Student: Which surface of the target, a glutathione S-transferase from the NPAAA clade, does this nanobody cover?

Target: MEFFLYDGERQERAIKESLETLRVIENQSGLSEKMFISGNTIGLADIALGWVAHILPVMEEIVGVKFITIDAFPNLHSWMKNFLEIPAVKDNLPPHELLVEYYREKRKVFLAMAFHHHHHH

Starting nanobody: QVQLQESGGGLVQAGGSLRLSCAASGHTFGINDMGWFRQAPGKEREFVGAIIVLGGSTSYADSVKDRFTISRDNAKNTVYLEMNNLKPEDTAVYYCAAQLFPFFPLNAPEFYDYWGQGTQVTVSS

The two are predicted to dock like this:
């Protein structure tokens, strides 16, 4: 999440930490054996990680980084595809382009507030 | 696409209690958090507290910490603000707000996407 709100050295550190967290999930979630973290259907763990499927790609596009590839994270990549095809998810998510605009605008507000606060003195 | 309706405001004597409700309707899928803000006449809108829908984690402004409690009824899409030991300085219009997607500050009104019309709370001395 910090990789989206900051840049420079802080962002680079956040990217590394995010990759480490994603690697743990990839290797220890059991997704090599299951469609979802909770088994054959989604559960609380899948809902808690839902942002990886539909928000993380938006943030990647805005910042210009790529975390989840089929080569590096095959289980998460498959899980993301399956999660986004759930009818309740598919029918209720905005189009990708609208999410990009939403997060881009809010990132601009956040950066403006952080810059103004820092230089207010 | 989300409508928020506050209720439960009114007149109460100092030291008293009130419980506000905020009912969410419409396209409520994906609400990340719901917050309470208040605005007294001639003042800016002030953060009171918020609850993250998933997991129920709460955050409060220092001025109301230990007196106010936020809870949520998932089945009814309703958030509550229980206000105890009310003081005259708590007099304000109380607004419910919802933020759709995660990763933005809970205490900044600029990041909230939907707002209720407000309910008046008046604390007499």
């Amino acid at each position: 999440m910090e990789f989206f709100l900051y840049d420079g050295e802080r962002q680079e550190r956040a990217i590394k930490e995010s990759l480490e967290t994603l690697r743990v999930i990839e290797n220890q979630s059991g997704l090599s054996e299951k469609m979802f973290i909770s088994g054959n259907t989604i559960g609380l763990a899948d809902i808690a990680l839902g942002w990886v499927a539909h928000i993380l790609p938006v943030m990647e596009e805005i910042v210009g980084v790529k975390f989840i590839t089929i080569d590096a994270f095959p289980n998460l990549h498959s899980w993301m595809k399956n999660f986004l095809e759930i009818p309740a998810v598919k029918d209720n998510l905005p189009p990708h382009e609208l999410l990009v605009e939403y997060y881009r605008e809010k990132r601009k507000v956040f950066l403006a507030m952080a810059f103004h606060h820092h230089h207010h003195h | 696409q989300v409508q928020l309706q506050e209720s439960g405001g009114g007149l109460v004597q100092a030291g008293g209690s009130l419980r506000l409700s905020c009912a969410a309707s419409g396209h409520t899928f994906g609400i990340n958090d719901m917050g309470w803000f208040r605005q007294a006449p001639g003042k800016e809108r002030e953060f009171v507290g918020a609850i993250i829908v998933l997991g129920g984690s709460t955050s409060y402004a220092d001025s109301v910490k230990d007196r106010f409690t936020i809870s949520r009824d998932n089945a009814k899409n309703t958030v509550y603000l229980e206000m105890n030991n009310l003081k005259p300085e708590d007099t304000a219009v109380y607004y419910c707000a919802a933020q759709l997607f995660p990763f933005f500050p809970l205490n900044a009104p600029e990041f909230y996407d939907y707002w209720g019309q407000g309910t008046q709370v008046t604390v007499s001395s």

Tutor: A mostly helical patch of aromatic and aliphatic side chains, with a lysine among them, reached chiefly by the CDR3 loop. Structures and outcomes here are all computed, and none has been checked by experiment. Numbering runs sequentially along each chain, without an antibody scheme.

Student: Take leucine in place of the binder's Phe104, which touches target Phe4, Leu5, Tyr103 and Lys106. I claim that this variant and the starting design bind about equally. True or false?

Tutor: False; it is predicted to bind better and becomes the baseline. Leucine gives up target Phe4 and Leu5 but adds Tyr102, while binder Leu100, Phe101 and Glu110 gain contacts. Despite some losses elsewhere, a smaller side chain may seat the loop better.

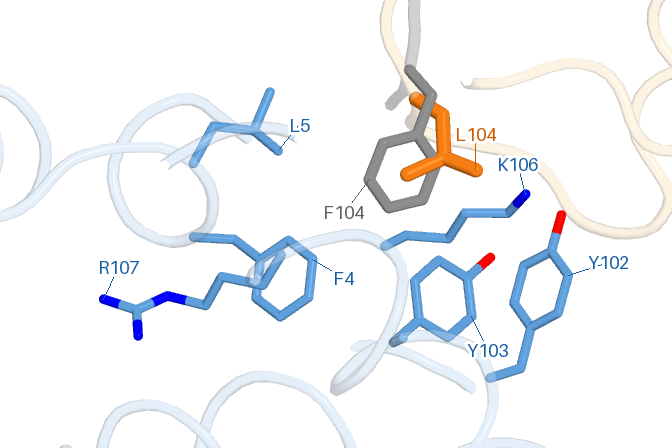
Leucine in place of Phe104 near target Phe4, Leu5, Tyr102, Tyr103 and Lys106, with the old side chain gray, the new one orange and the target blue. The close-ups each come from a single predicted structure, whose polar contacts are dashed; the description keeps to bonds found in a majority of the models.

Student: Binder Phe101 lies against target Pro94, Leu98, Leu99, Tyr102 and Tyr103. Where does valine in its place land relative to the baseline?

Tutor: Far below it in the predictions, with no reliable binding pose. Valine is probably too short to span this hydrophobic patch.

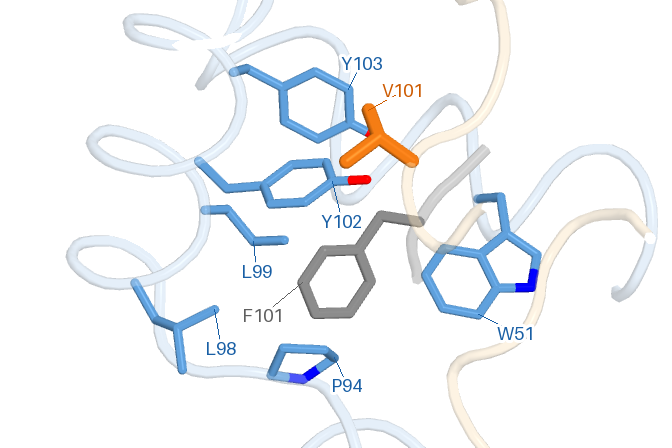
Valine in place of Phe101, overlaid on the baseline pose near target Pro94, Leu98, Leu99, Tyr102 and Tyr103.

Student: Suppose someone puts methionine in place of Pro102 and leucine in place of Phe103. The proline touches target Trp51 and Ile55, its backbone hydrogen-bonding to Tyr103; the phenylalanine touches Trp51, Val52, Ile55 and Met59. An upgrade?

Tutor: No, a predicted downgrade. The pose shifts, methionine keeps only the backbone bond, and leucine reaches target Met1 but loses Val52 and Met59. Lost rigidity or lost aromatic surface could be responsible.

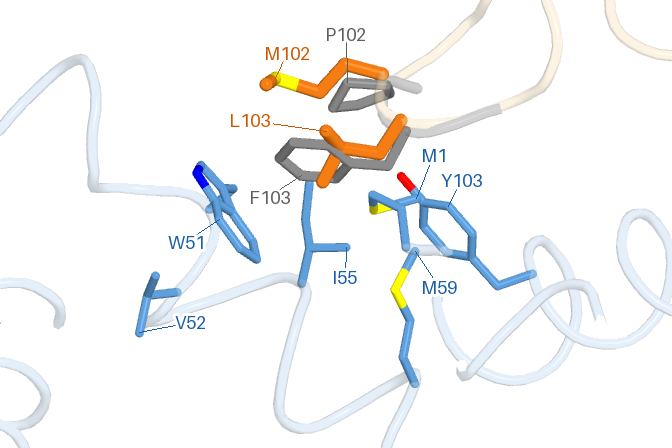
Methionine in place of Pro102 and leucine in place of Phe103, near target Trp51, Ile55, Met59 and Tyr103.

Student: How does affinity change with phenylalanine in place of Leu100, which touches target Tyr102, and valine in place of Phe111, which touches Lys106, Val109, Phe110 and Met113?

Tutor: It is predicted to fall sharply, and no convincing pose emerges. The new ring may crowd the loop, or valine may fall short of the target helix.

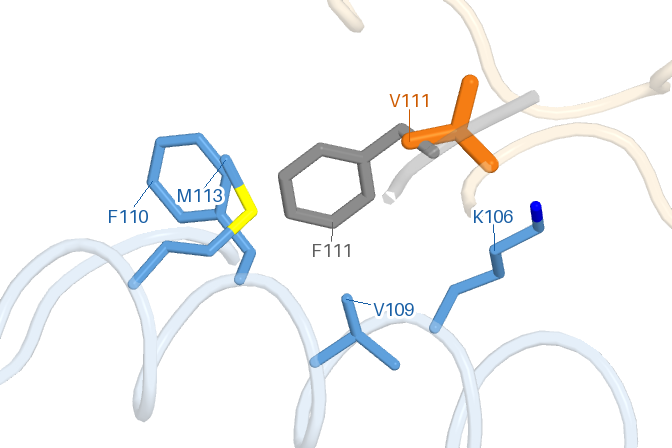
Valine in place of Phe111, near target Lys106, Val109, Phe110 and Met113.

Student: Consider proline in place of Ile31, isoleucine in place of Leu104 and leucine in place of Phe111. Ile31 touches target Trp51, Leu104 the tyrosines and Lys106, and Phe111 the stretch from Lys106 to Met113. Does this disrupt association?

Tutor: No, modelled association improves, and all three enter the baseline. Pro31 has no stable contact, and Ile104 keeps leucine's partners. Leu111 holds target Val109 and Met113 and makes a backbone hydrogen bond to Lys106, while binder Ala108 reaches Met113. The loop may fit more snugly, though no single substitution can take the credit.

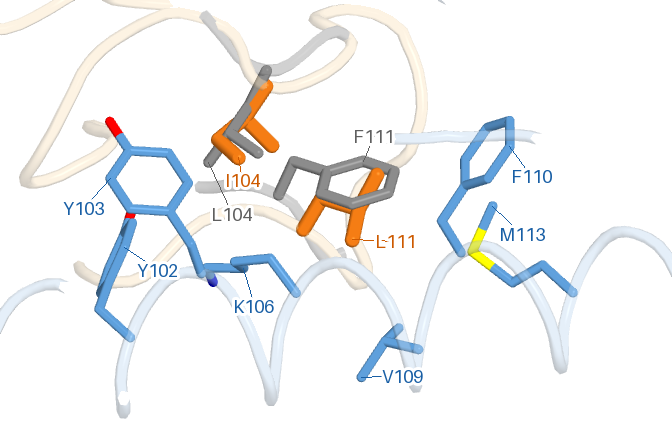
Isoleucine in place of Leu104 and leucine in place of Phe111, near target Tyr102, Tyr103, Lys106, Val109 and Met113.

Student: Binder Thr28, in CDR1, has no lasting contact with the target. Would you expect serine in its place to help engagement?

Tutor: No, predicted engagement is about the same, so the baseline stays. Serine makes no stable contact either, and the lost methyl group probably matters little.

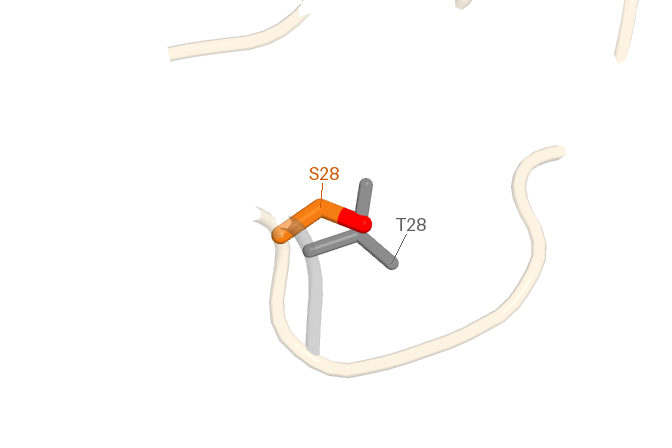
Serine in place of Thr28, with no target residue close enough to draw.

Student: Now combine that serine in place of Thr28 with asparagine in place of Leu54, a CDR2 residue touching target Trp51. Equal binding to the baseline, true or false?

Tutor: False; predicted binding is better, and both substitutions are kept. Since serine alone changes little, asparagine is the likelier cause. Neither holds a stable target contact, so the contacts leave the gain unexplained.

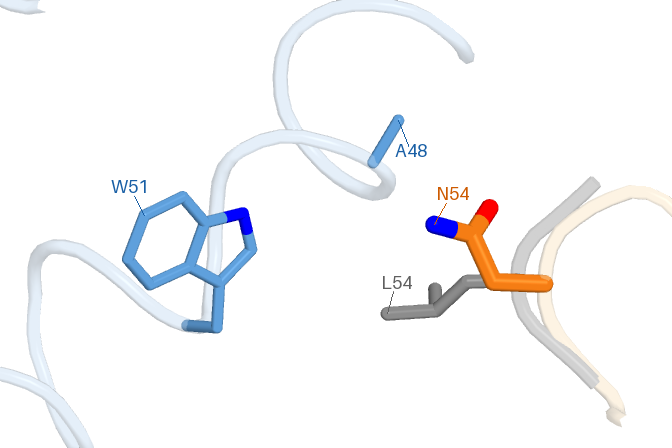
Asparagine in place of Leu54, near target Ala48 and Trp51.

Student: Take valine in place of Leu100, tyrosine in place of Phe103 and glutamate in place of Tyr112. Leu100 touches target Tyr102 and hydrogen-bonds to it through the backbone, Phe103 contacts Met1, Trp51, Ile55 and Met59, and Tyr112 grazes Lys106. Where does this land?

Tutor: Far below the baseline, with no dependable pose predicted. Tyrosine's hydroxyl may be costly to bury among nonpolar side chains, but the other substitutions could matter as much.

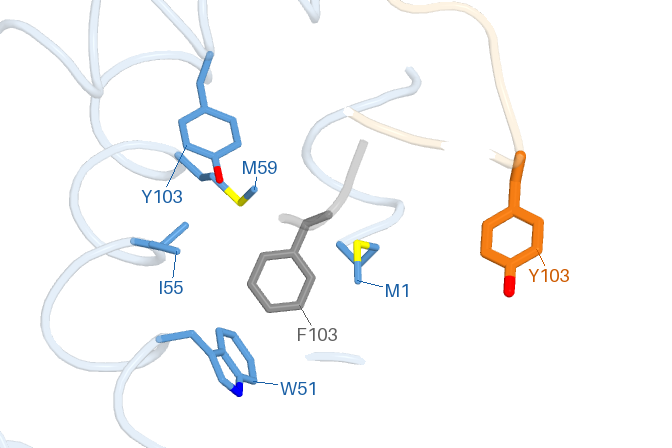
Tyrosine in place of Phe103, overlaid on the baseline pose near target Met1, Trp51, Ile55 and Met59.

Student: Binder Pro105 touches target Leu5 and Phe110. Binder Asp113 hydrogen-bonds to target Tyr102 and forms a salt bridge with Lys106. Is arginine in place of Pro105, with leucine in place of Asp113, an upgrade?

Tutor: No, a large predicted downgrade, without a credible pose. Leucine cannot make those polar bonds, and arginine brings charge to a greasy spot; either might be enough.

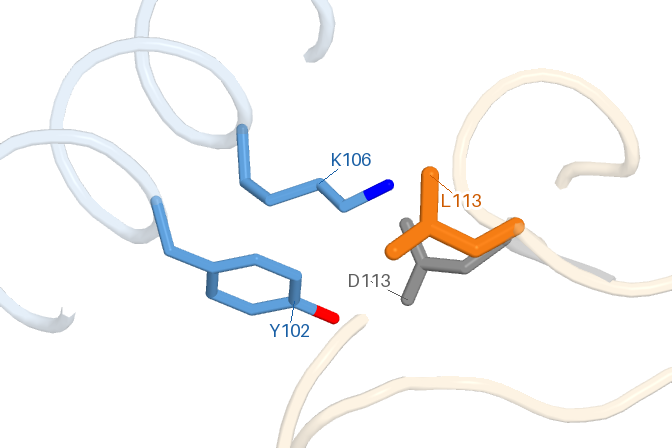
Leucine in place of Asp113, overlaid on the baseline pose near target Tyr102 and Lys106.

Student: How does aspartate in place of Phe101, the ring among target Pro94, Leu98, Leu99 and the tyrosines, change affinity?

Tutor: Predicted affinity drops steeply, and the pose becomes uncertain. A short, charged side chain likely pays to shed water while covering little of the patch.

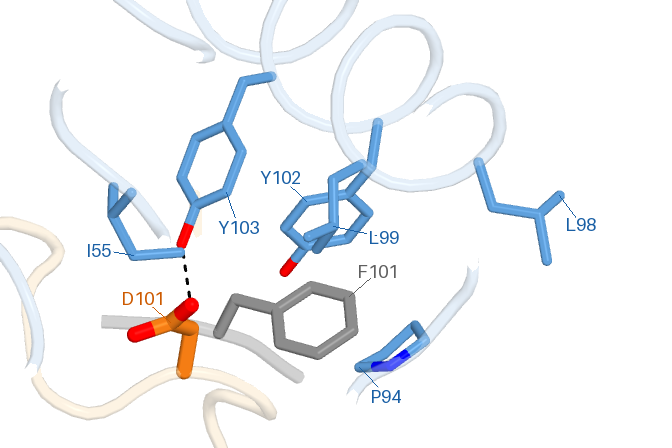
Aspartate in place of Phe101, near target Pro94, Leu98, Leu99, Tyr102 and Tyr103.

Student: On the present baseline, does valine in place of Phe101, at that same patch, disrupt association?

Tutor: Yes, modelled association weakens, though a pose survives this time. Valine touches only target Tyr102 and Tyr103, and binder Leu100 and Asp113 lose their hydrogen bonds to Tyr102. The ring apparently helps position its neighbors too.

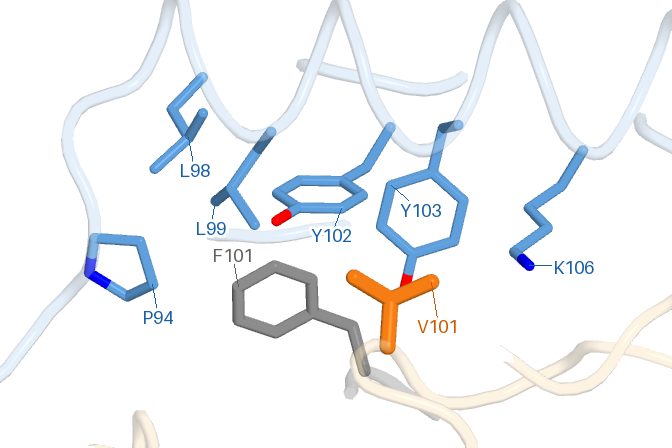
Valine in place of Phe101, near target Pro94, Leu98, Leu99, Tyr102 and Tyr103.

Student: Consider tryptophan in place of Phe29, glutamine in place of Ile104 and isoleucine in place of Pro105. Phe29 touches target Pro94, Pro95 and Leu98, Ile104 the tyrosines and Lys106, and Pro105 Leu5 and Phe110. Should this help?

Tutor: No, it is expected to hinder engagement. Tryptophan keeps the same partners, but glutamine touches only target Met1, isoleucine only Phe110, and binder Phe103 moves off Trp51. That suggests an unhelpful rearrangement of CDR3.

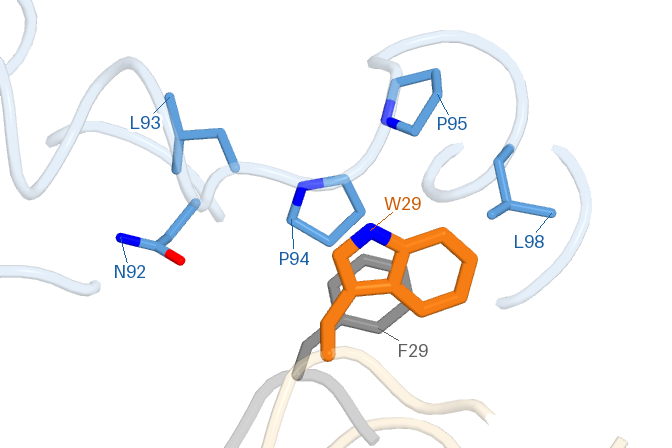
Tryptophan in place of Phe29, near target Pro94, Pro95 and Leu98.

Student: With glutamate in place of Asp113, the partner of target Tyr102 and Lys106, I claim binding stays about equal. True or false?

Tutor: False; predicted binding is far worse, with no trustworthy pose. The charge is unchanged, so the extra methylene probably misplaces the carboxylate or disturbs the loop.

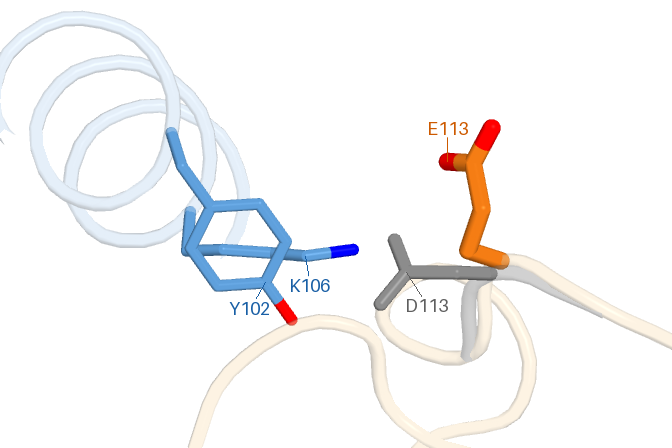
Glutamate in place of Asp113, overlaid on the baseline pose near target Tyr102 and Lys106.

Student: Take proline in place of Phe101, phenylalanine in place of Pro102 and serine in place of Ala108. Phe101 covers the target's Leu98 patch, Pro102 touches Ile55 and bonds to Tyr103, and Ala108 touches Met113. Where does this land?

Tutor: Far below the baseline in the predictions. Serine still touches target Met113 and phenylalanine meets Trp51 and Ile55, but proline makes only a backbone hydrogen bond to Tyr103. Moving the ring along seems to leave its original patch bare.

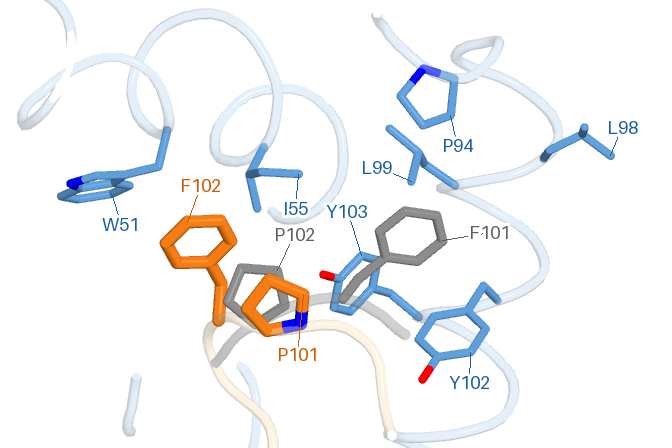
Proline in place of Phe101 and phenylalanine in place of Pro102, near target Trp51, Ile55, Leu98 and Tyr103.

Student: Suppose alanine goes in place of Leu100, which touches target Tyr102, and glycine in place of Leu111, which touches Lys106, Val109 and Met113. An upgrade?

Tutor: No, a predicted downgrade. Alanine still touches target Tyr102, but glycine only brushes the helix, and the backbone hydrogen bonds at both positions disappear. Less packing and a floppier loop are plausible reasons.

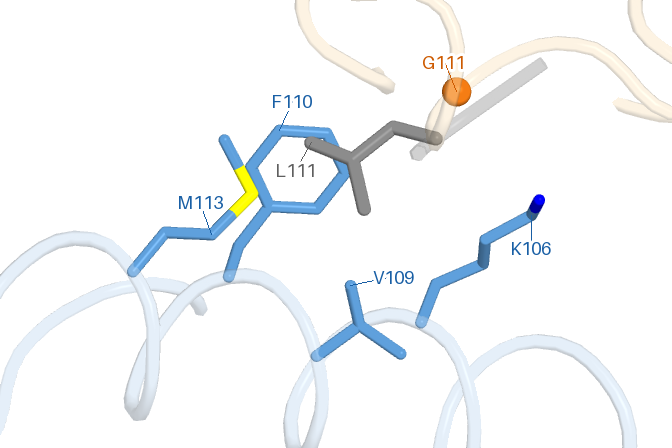
Glycine in place of Leu111, near target Lys106, Val109, Phe110 and Met113.

Student: How does affinity change with isoleucine in place of Asn54, phenylalanine in place of Ile104 and alanine in place of Pro109? Only Ile104 has stable contacts, with target Tyr102, Tyr103 and Lys106.

Tutor: The predictions lower it. Isoleucine grazes target Ala48, alanine has no stable contact, and phenylalanine regains Phe4 and Leu5 but loses Tyr102. This fits the earlier preference for an aliphatic residue at binder position 104, without isolating it.

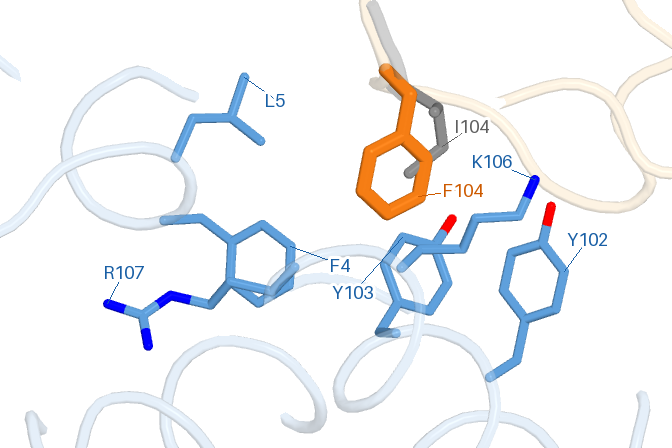
Phenylalanine in place of Ile104, near target Phe4, Leu5, Tyr102, Tyr103 and Lys106.

Student: Binder Phe103 sits among target Met1, Trp51, Ile55 and Met59, and binder Asp113 bonds to Tyr102 and Lys106. Does isoleucine in place of Phe103, with methionine in place of Asp113, disrupt association?

Tutor: Yes, severely in the model, which yields no reliable pose. Removing the ring, the carboxylate or both could explain it.

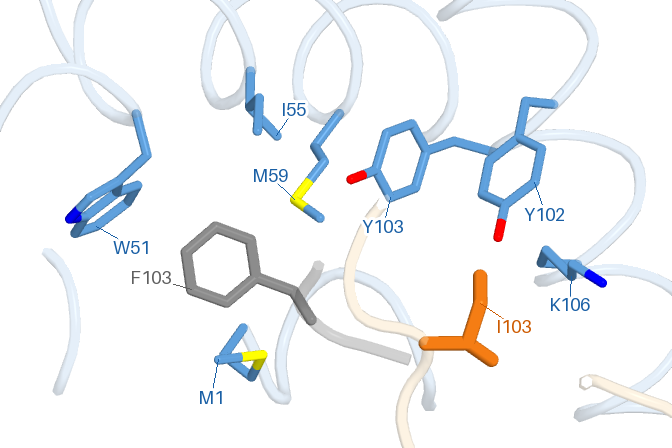
Isoleucine in place of Phe103, overlaid on the baseline pose near target Met1, Trp51, Ile55 and Met59.

Student: Which design is best overall?

Tutor: The baseline carrying Ser28, Pro31, Asn54, Ile104 and Leu111. It is predicted to bind far better than the start, with moderate confidence in the interface.

Final nanobody: QVQLQESGGGLVQAGGSLRLSCAASGHSFGPNDMGWFRQAPGKEREFVGAIIVNGGSTSYADSVKDRFTISRDNAKNTVYLEMNNLKPEDTAVYYCAAQLFPFIPLNAPELYDYWGQGTQVTVSS

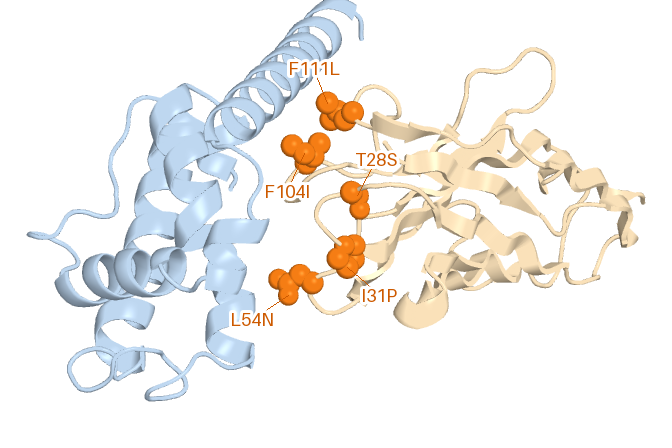
The final complex, with the target pale blue, the binder pale orange and side chains that differ from the start as orange spheres.

Student: So what does this target want from a binder?

Tutor: The predictions favor a largely hydrophobic CDR3 with a precisely placed charge. The clearest preferences are binder Phe101, over target Pro94, Leu98, Leu99 and the tyrosines, and binder Asp113, paired with target Tyr102 and Lys106. They also favor leucine or isoleucine at binder position 104.

Combined substitutions give weaker support for keeping binder Phe103 against target Trp51, Ile55 and Met59, leucines at 100 and 111 along the target helix, and prolines at 102 and 105. Outside CDR3, binder Phe29 covers target Pro94, Pro95 and Leu98, and polar asparagine seems to suit position 54.

The predictions argue against shrinking or charging binder position 101, lengthening or neutralizing Asp113, and stripping the leucine side chains from the loop.